Researcher: The target is antibiotic biosynthesis monooxygenase from Bordetella: MALHVIASFAARPESFKQVRELLISLIEPIRQDPGCIQCDLVTSADRPLELLFVEQWRGAPELERHLADPGIASVVQQAAPMLARPFSLERFTPVG

The starting nanobody, numbered sequentially along its chain, is: EVQLVESGGGLVQAGGSLRLSCVASGITISGILMAWYRQPPGNERDWVATIILGNTFYADSVKGRFTVSRDNAKNTLYLQMNSLEPEDTATYYCWDSQHKIWGQGTLVTVSS

Predicted complex (target, then binder):
């Protein structure tokens, strides 16, 4: 039932600061979503231009409505041309 | 096995139109954030359009000319391209953000 999510934004070097600022602006709105159990924004130790949201959602319907929210979708769209690799969002079910 | 297969590319004169298709197999694409990218000759892949549920978004260079849509019954993503210009020449790829896969691409050539 609970859904674990890793959303990846691999920024181009010249755009890293802009992408980071955009993503930071999402942290509190995501945490306020009633479907959100957890949201942290982290950077990869091995890939320093990669920014990851590490999230937990109550379920897939809650996540899908969140991704369709105009404010969230607008940030993802603004980031898209600044990424070295396309936005990805992987879904996981805990095993432990 | 999960696959995305693009089709519908070809040679077209400036001002013309094409509709690209991306057929998914092994997955259901409804509810997945899907995108179109394009790779002009000698360049990197550039974002073109995104669709998630009923929301669509476009790169500034294609706004008003391109429309992304999805047919859930056919498990197919579309890109309608109107008023084509020579700078739209590229190989077009669909992207599945959840499974992190690309299709093989379909070439669009726009002649002046």

Modeller: All structures and binding effects here are computed estimates that only experiments could confirm.

Researcher: With the starting nanobody as our template, which way does predicted binding move with L33Y+S97N?

Modeller: Sharply downward. In the template, Leu33 in CDR1 and Ser97 in CDR3 both lie against target Phe87, and Ser97 forms a backbone hydrogen bond with target Leu89. The mutant has no reliable pose. Larger side chains may crowd this patch, though neither can be blamed individually.

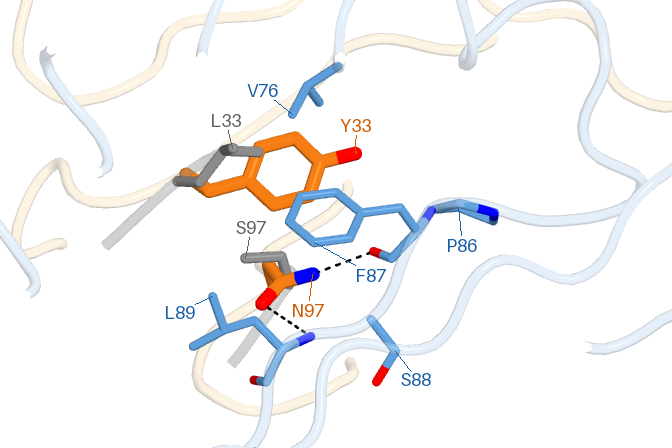
L33Y+S97N is shown near target Pro86, Phe87 and Leu89, with old side chains gray, new ones orange and target residues blue. These views use one predicted model apiece and draw its polar contacts as dashes; the text follows the consensus of the predictions, so the two can differ.

Researcher: If L53Y+K100P were built, would it beat the template?

Modeller: Probably not; it is predicted to fall far short. Leu53 in CDR2 rests on target Glu64 and Ala68, while Lys100 in CDR3 forms a salt bridge with target Glu90. Proline removes that charge and constrains the backbone, and tyrosine adds bulk. Either could explain why no convincing complex emerges.

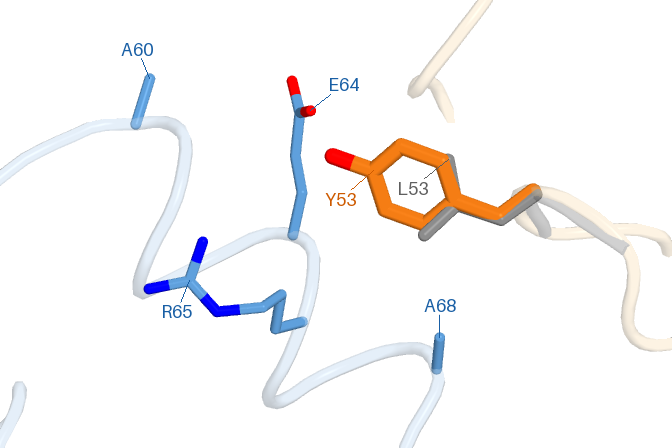
L53Y is shown near target Glu64 and Ala68, with the variant laid onto the template's pose.

Researcher: Evaluate Q98D: better binder, worse binder, or equivalent?

Modeller: Worse, by prediction. Gln98 in CDR3 packs against target Arg91 and hydrogen-bonds to it. Aspartate makes a salt bridge instead, which may not repay the lost packing and the cost of shedding water from charged groups.

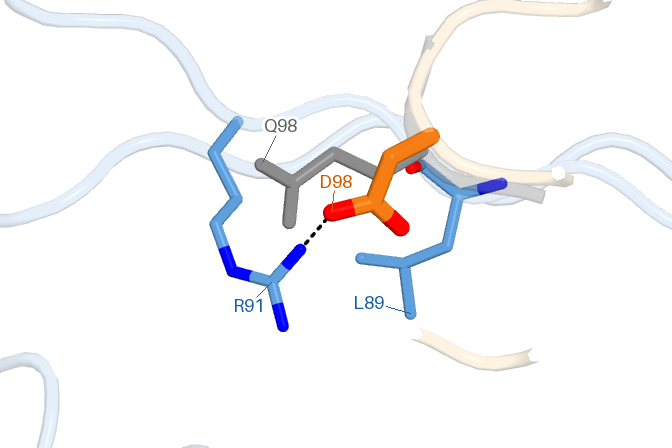
Q98D is shown beside target Leu89 and Arg91.

Researcher: Where does G54K+Q98R take predicted binding?

Modeller: Far downward. Gly54 in CDR2 has no steady target contact, whereas binder Gln98 meets target Arg91. The mutant's placement is uncertain. Arginine beside arginine could be repulsive, but replacing glycine might also distort CDR2.

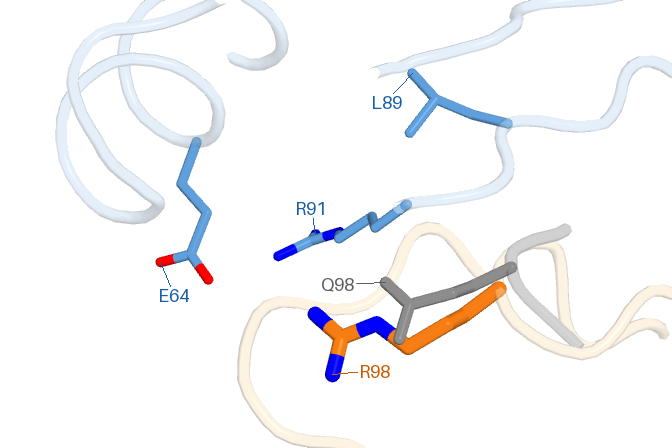
Q98R is shown with target Glu64, Leu89 and Arg91, the variant laid onto the template's pose.

Researcher: Would F57Y+Q98R outdo the template?

Modeller: Probably not; the prediction is much poorer. Phe57 in CDR2 lies on the target's helical Ala73 and Gln77, and tyrosine adds only a hydroxyl, yet no dependable pose results. Q98R recurs here, making it a suspect without isolating it.

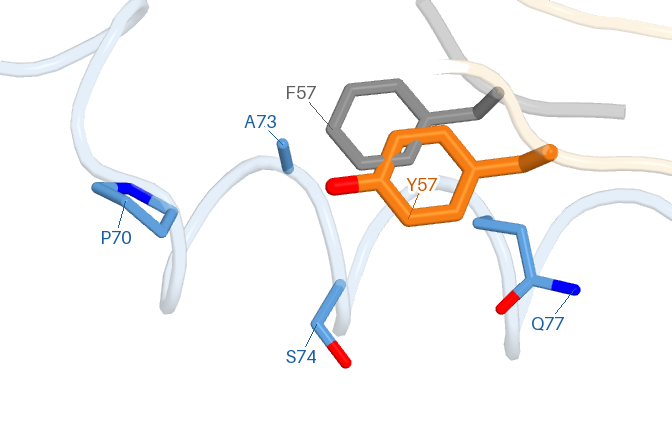
F57Y is shown near target Ala73 and Gln77.

Researcher: How does N55A rate: better, worse, or equivalent?

Modeller: A far better binder, as modelled. Asn55 in CDR2 hydrogen-bonds to the backbone of target Ala68; alanine instead nestles against target Leu67, and the pose shifts. Binder Leu33 gains target Ser88 and Leu89, and binder Trp47 gains target Val76. Binder Trp95 and Ser97 lose hydrogen bonds, and Phe57 leaves target Gln77. A small nonpolar residue seems to permit a better overall seating. This design becomes the template.

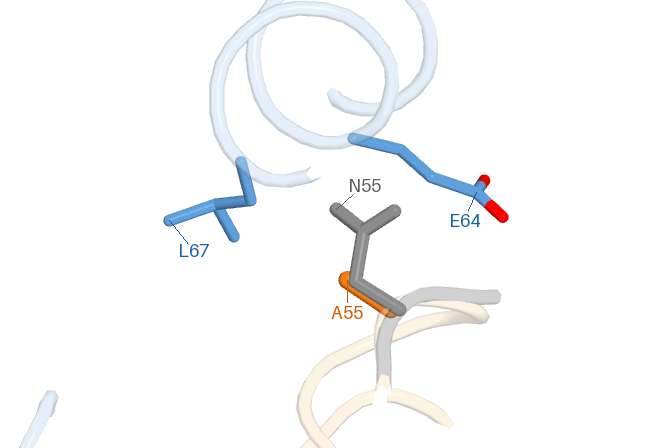
N55A is shown beside target Glu64 and Leu67, with the old binder laid onto the new pose.

Researcher: Which direction does the prediction go with A59V+K100R?

Modeller: Downward. Ala59 in CDR2 grazes target Gln77, and binder Lys100 pairs with target Glu90. Neither replacement holds a steady contact, even though arginine keeps the charge. Binder Trp47 and Phe57 also lose target Val76 and Ile72, respectively.

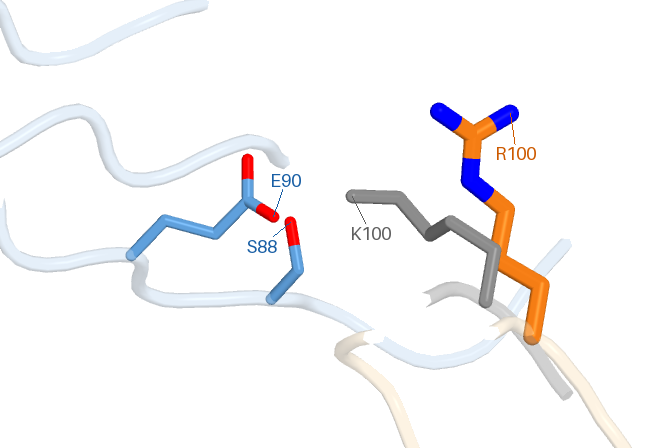
K100R is shown near target Ser88 and Glu90.

Researcher: Assuming S30D were made, would it beat the template?

Modeller: Probably not; they are predicted to be even. Position 30 in CDR1 hydrogen-bonds to target Arg91 through its own backbone, which serine and aspartate do alike. The template keeps serine.

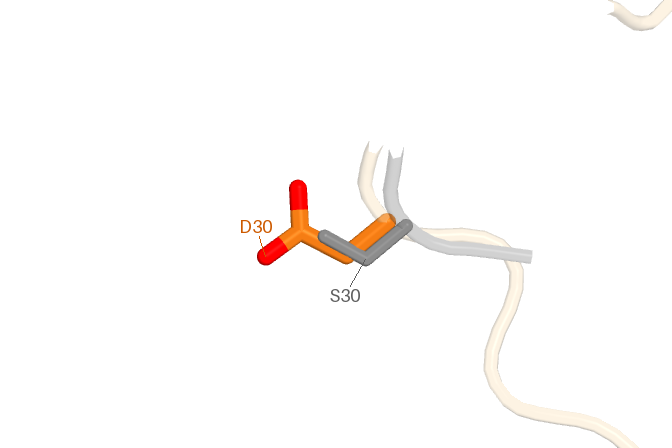
S30D is shown with no target residue close enough to draw.

Researcher: Evaluate A59V alone.

Modeller: A worse binder in the prediction. Valine loses alanine's light touch on target Gln77. Binder Trp47 trades target Val76 for Pro81, and binder Phe57 trades target Ile72 for Gln77. The branched side chain may unsettle these aromatics, and it could account for the earlier decline without K100R.

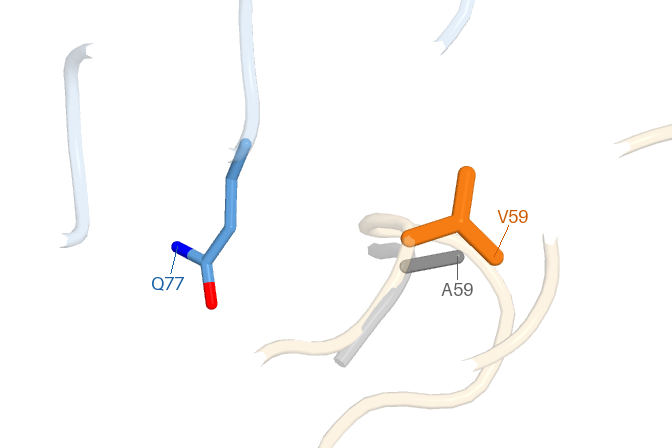
A59V is shown near target Gln77.

Researcher: Which way does computed binding move with G54A+A55G?

Modeller: Steeply downward. In this template, the backbone of binder Gly54 hydrogen-bonds to target Glu64, and Ala55 touches target Leu67. The swap leaves no trustworthy pose. The loop may need glycine's backbone freedom at 54, alanine's methyl at 55, or both.

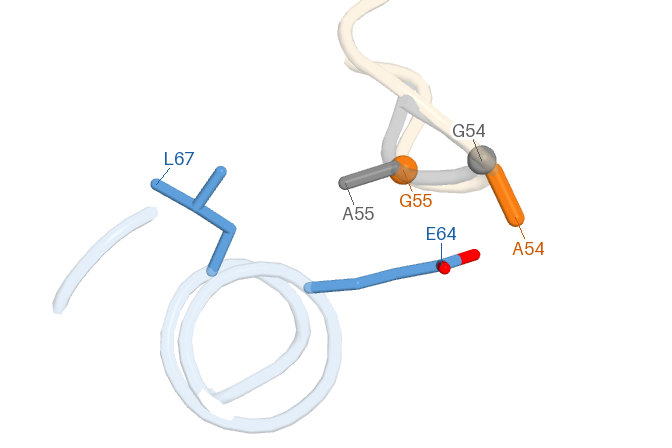
G54A+A55G is shown near target Glu64 and Leu67, with the variant laid onto the template's pose.

Researcher: Would S30E+W95F bind better than the template?

Modeller: Probably not; it is expected to trail badly, with no settled pose. Binder Ser30 uses its backbone to reach target Arg91, while Trp95 in CDR3 covers target Pro86 and Phe87. Since aspartate is tolerated at 30, shrinking the tryptophan is the likelier cause.

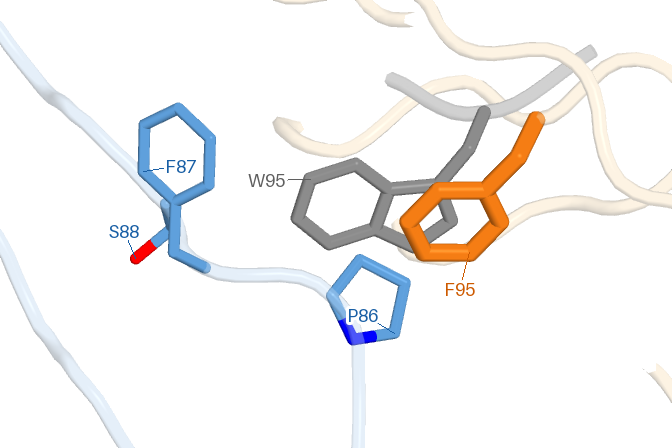
W95F is shown beside target Pro86, Phe87 and Ser88.

Researcher: Is L33F better, worse, or equivalent?

Modeller: Far worse, by prediction. Binder Leu33 fits against target Phe87, Ser88 and Leu89. Phenylalanine keeps Phe87 but otherwise meets target Leu67 and Val76, and the pose shifts. Binder Leu53 and Phe57 gain helix contacts, while Trp47 and Thr50 lose target Phe87. A ring seems too bulky here, consistent with the L33Y design.

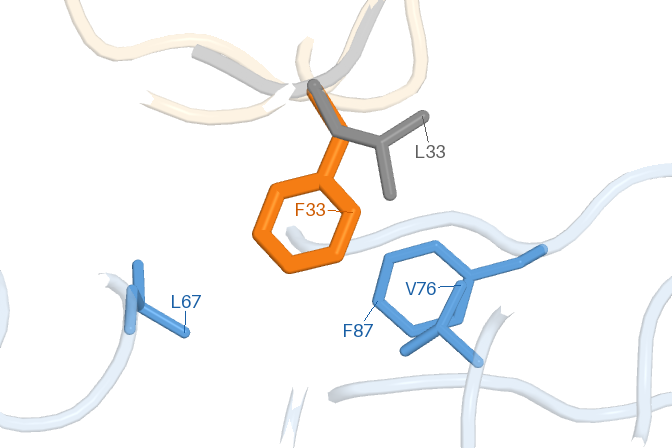
L33F is shown among target Leu67, Val76 and Phe87, with the old binder laid onto the new pose.

Researcher: Where does predicted binding go with I32L+S97I?

Modeller: A long way down. Ile32 in CDR1 only brushes target Arg91, but binder Ser97 sits against target Ser88 and hydrogen-bonds to the backbone of Leu89. The mutant cannot be placed with confidence. Isoleucine, like asparagine earlier, may be too large beside this strand, though neither is tested alone.

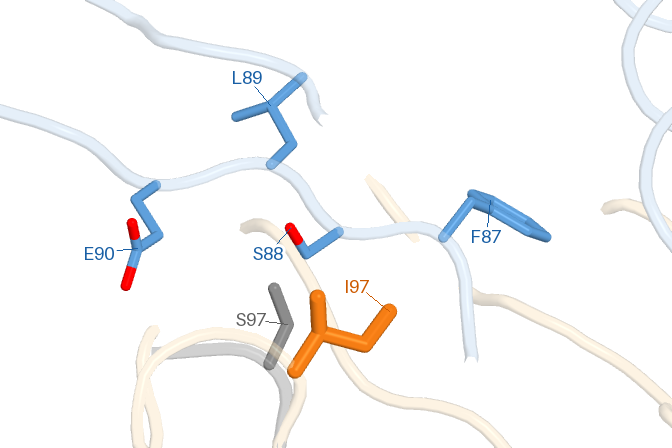
S97I is shown along target Phe87 to Glu90, with the variant laid onto the template's pose.

Researcher: If Q98R were built alone, would it beat the template?

Modeller: Probably not; the prediction falls far short. Binder Gln98 now lies against target Glu90 and hydrogen-bonds to the backbone of Arg91. Arginine hardly reaches Glu90, and the salt bridge from binder Lys100 disappears. So do binder Gly54's hydrogen bond and Trp47's contact with target Phe87. With aspartate also unfavorable, this position may dislike either charge.

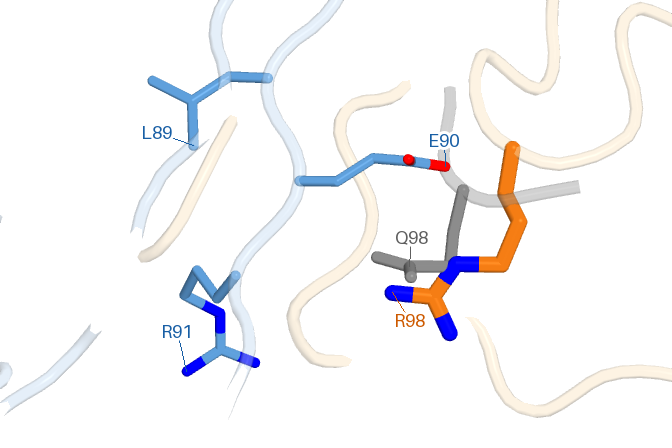
Q98R is shown near target Leu89, Glu90 and Arg91.

Researcher: What is your assessment of W95K+S97D?

Modeller: A much worse binder, as computed, with no credible pose. Binder Trp95 covers target Pro86 and Phe87, and Ser97 meets the adjoining strand. Placing charges against nonpolar rings and backbone is probably costly.

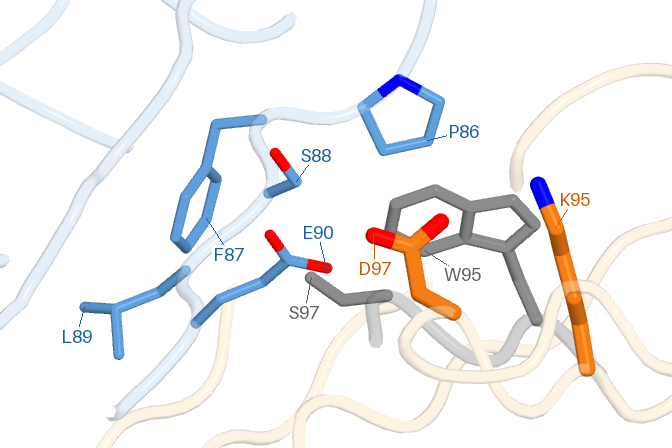
W95K+S97D is shown along target Pro86 to Glu90.

Researcher: Which direction does predicted binding take with F57Y+Q98G?

Modeller: Upward. Binder Phe57 lies against target Leu67, Ile72, Ala73 and Val76. Tyrosine keeps Ala73 and Val76 and hydrogen-bonds to the backbone of Leu67. Binder Gly98 gives up glutamine's hydrogen bond and only skims target Glu90, while binder Trp47 loses target Phe87. The new hydroxyl may help, as may glycine's flexibility, but the credit cannot be divided. Both mutations enter the template.

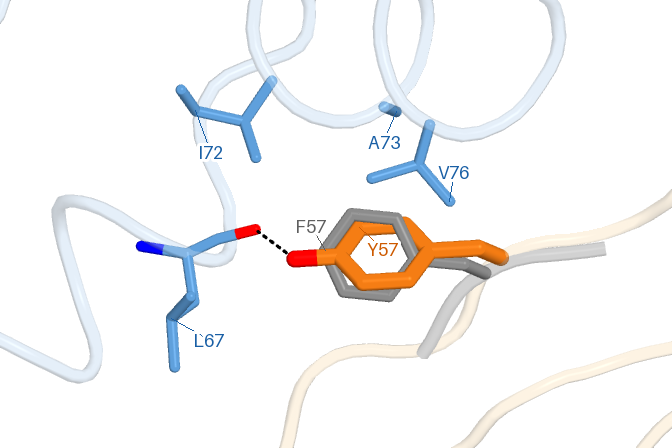
F57Y is shown among target Leu67, Ile72, Ala73 and Val76.

Researcher: Would I52V+H99Y improve on that template?

Modeller: Most likely, yes, according to the prediction. In CDR2, Ile52 touches target Leu67 and Leu89, while valine keeps only Leu67. Position 99 in CDR3 has no steady target contact before or after. Binder Trp47 trades target Val76 for Pro81, Tyr57 gains target Gln77, and binder Gly31 and Asp60 lose hydrogen bonds. These contacts do not clearly explain the gain. Both mutations carry forward.

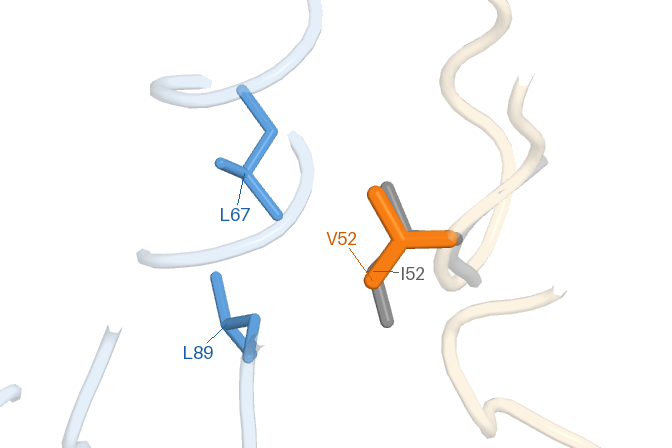
I52V is shown near target Leu67 and Leu89.

Researcher: Evaluate Y57A+W95F: better, worse, or equivalent?

Modeller: Far worse in the prediction, and the pose is unresolved. Binder Tyr57 spans target Ala73, Val76 and Gln77 while bonding to Leu67, and binder Trp95 covers target Pro86 to Ser88. Shrinking both probably strips too much packing surface.

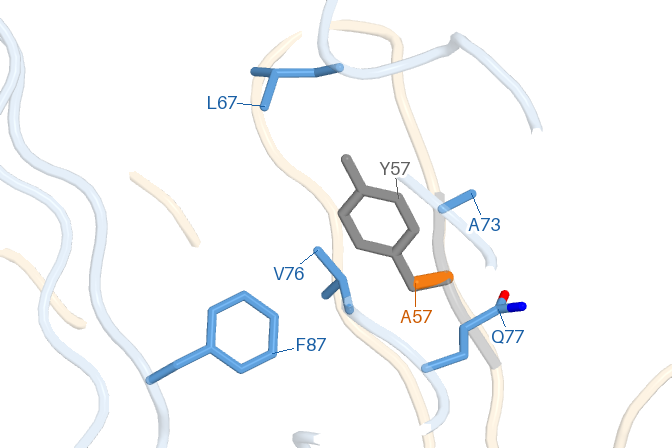
Y57A is shown near target Leu67, Ala73, Val76 and Gln77, with the variant laid onto the template's pose.

Researcher: Which way does modelled binding move with L53F+Y57H?

Modeller: Strongly downward, with no reliable placement. Binder Leu53 rests on target Leu63 and Glu64, where a ring may fit poorly, as in the L53Y design. Histidine at 57 is shorter than tyrosine and may miss the backbone of target Leu67. Either mutation could be responsible.

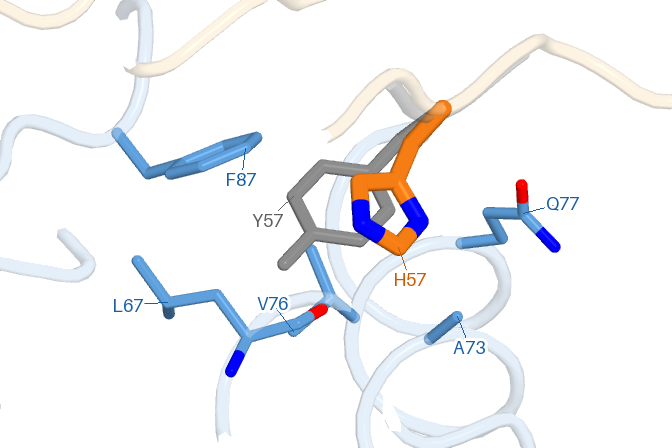
Y57H is shown near target Leu67, Ala73, Val76 and Gln77, with the variant laid onto the template's pose.

Researcher: Which design is best overall?

Modeller: The one carrying I52V+N55A+F57Y+Q98G+H99Y, predicted to bind far better than the start, with a confidently modelled interface: EVQLVESGGGLVQAGGSLRLSCVASGITISGILMAWYRQPPGNERDWVATIVLGATYYADSVKGRFTVSRDNAKNTLYLQMNSLEPEDTATYYCWDSGYKIWGQGTLVTVSS

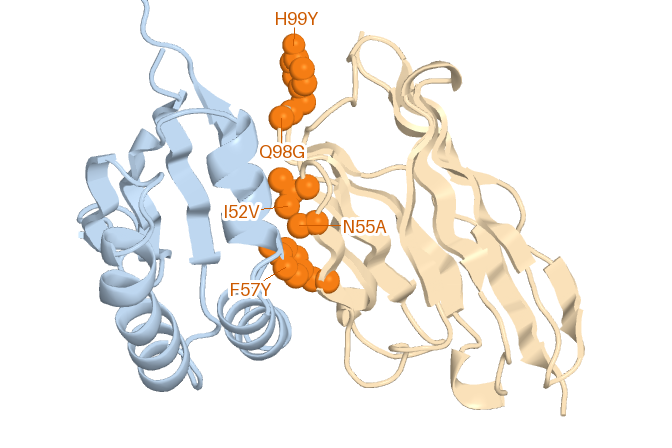
The final complex is shown with the target pale blue, the binder pale orange and the side chains that differ from the start as orange spheres.

Researcher: What does this target want from a binder?

Modeller: The predictions favor close, mostly nonpolar packing on two patches. On the target's helices, Leu67 is met by small binder residues, Val52 and especially Ala55, and by a hydrogen bond from Tyr57. Binder Leu53 and Gly54 engage target Glu64, while Tyr57 and framework Trp47 cover the face from target Ala73 to Pro81.

On the target's loop and strand from Pro86 to Leu89, they favor leucine at binder position 33, tryptophan at 95 and a small serine at 97, supported by Tyr37, Thr50 and Trp102. Salt bridges join binder Lys100 to target Glu90 and binder Glu44 to target Arg12.

The clearest things to avoid are phenylalanine at binder position 33, valine at 59 and aspartate or arginine at 98. Paired mutations also caution against enlarging 53, 54 or 97, shrinking 57 or 95, and replacing Lys100.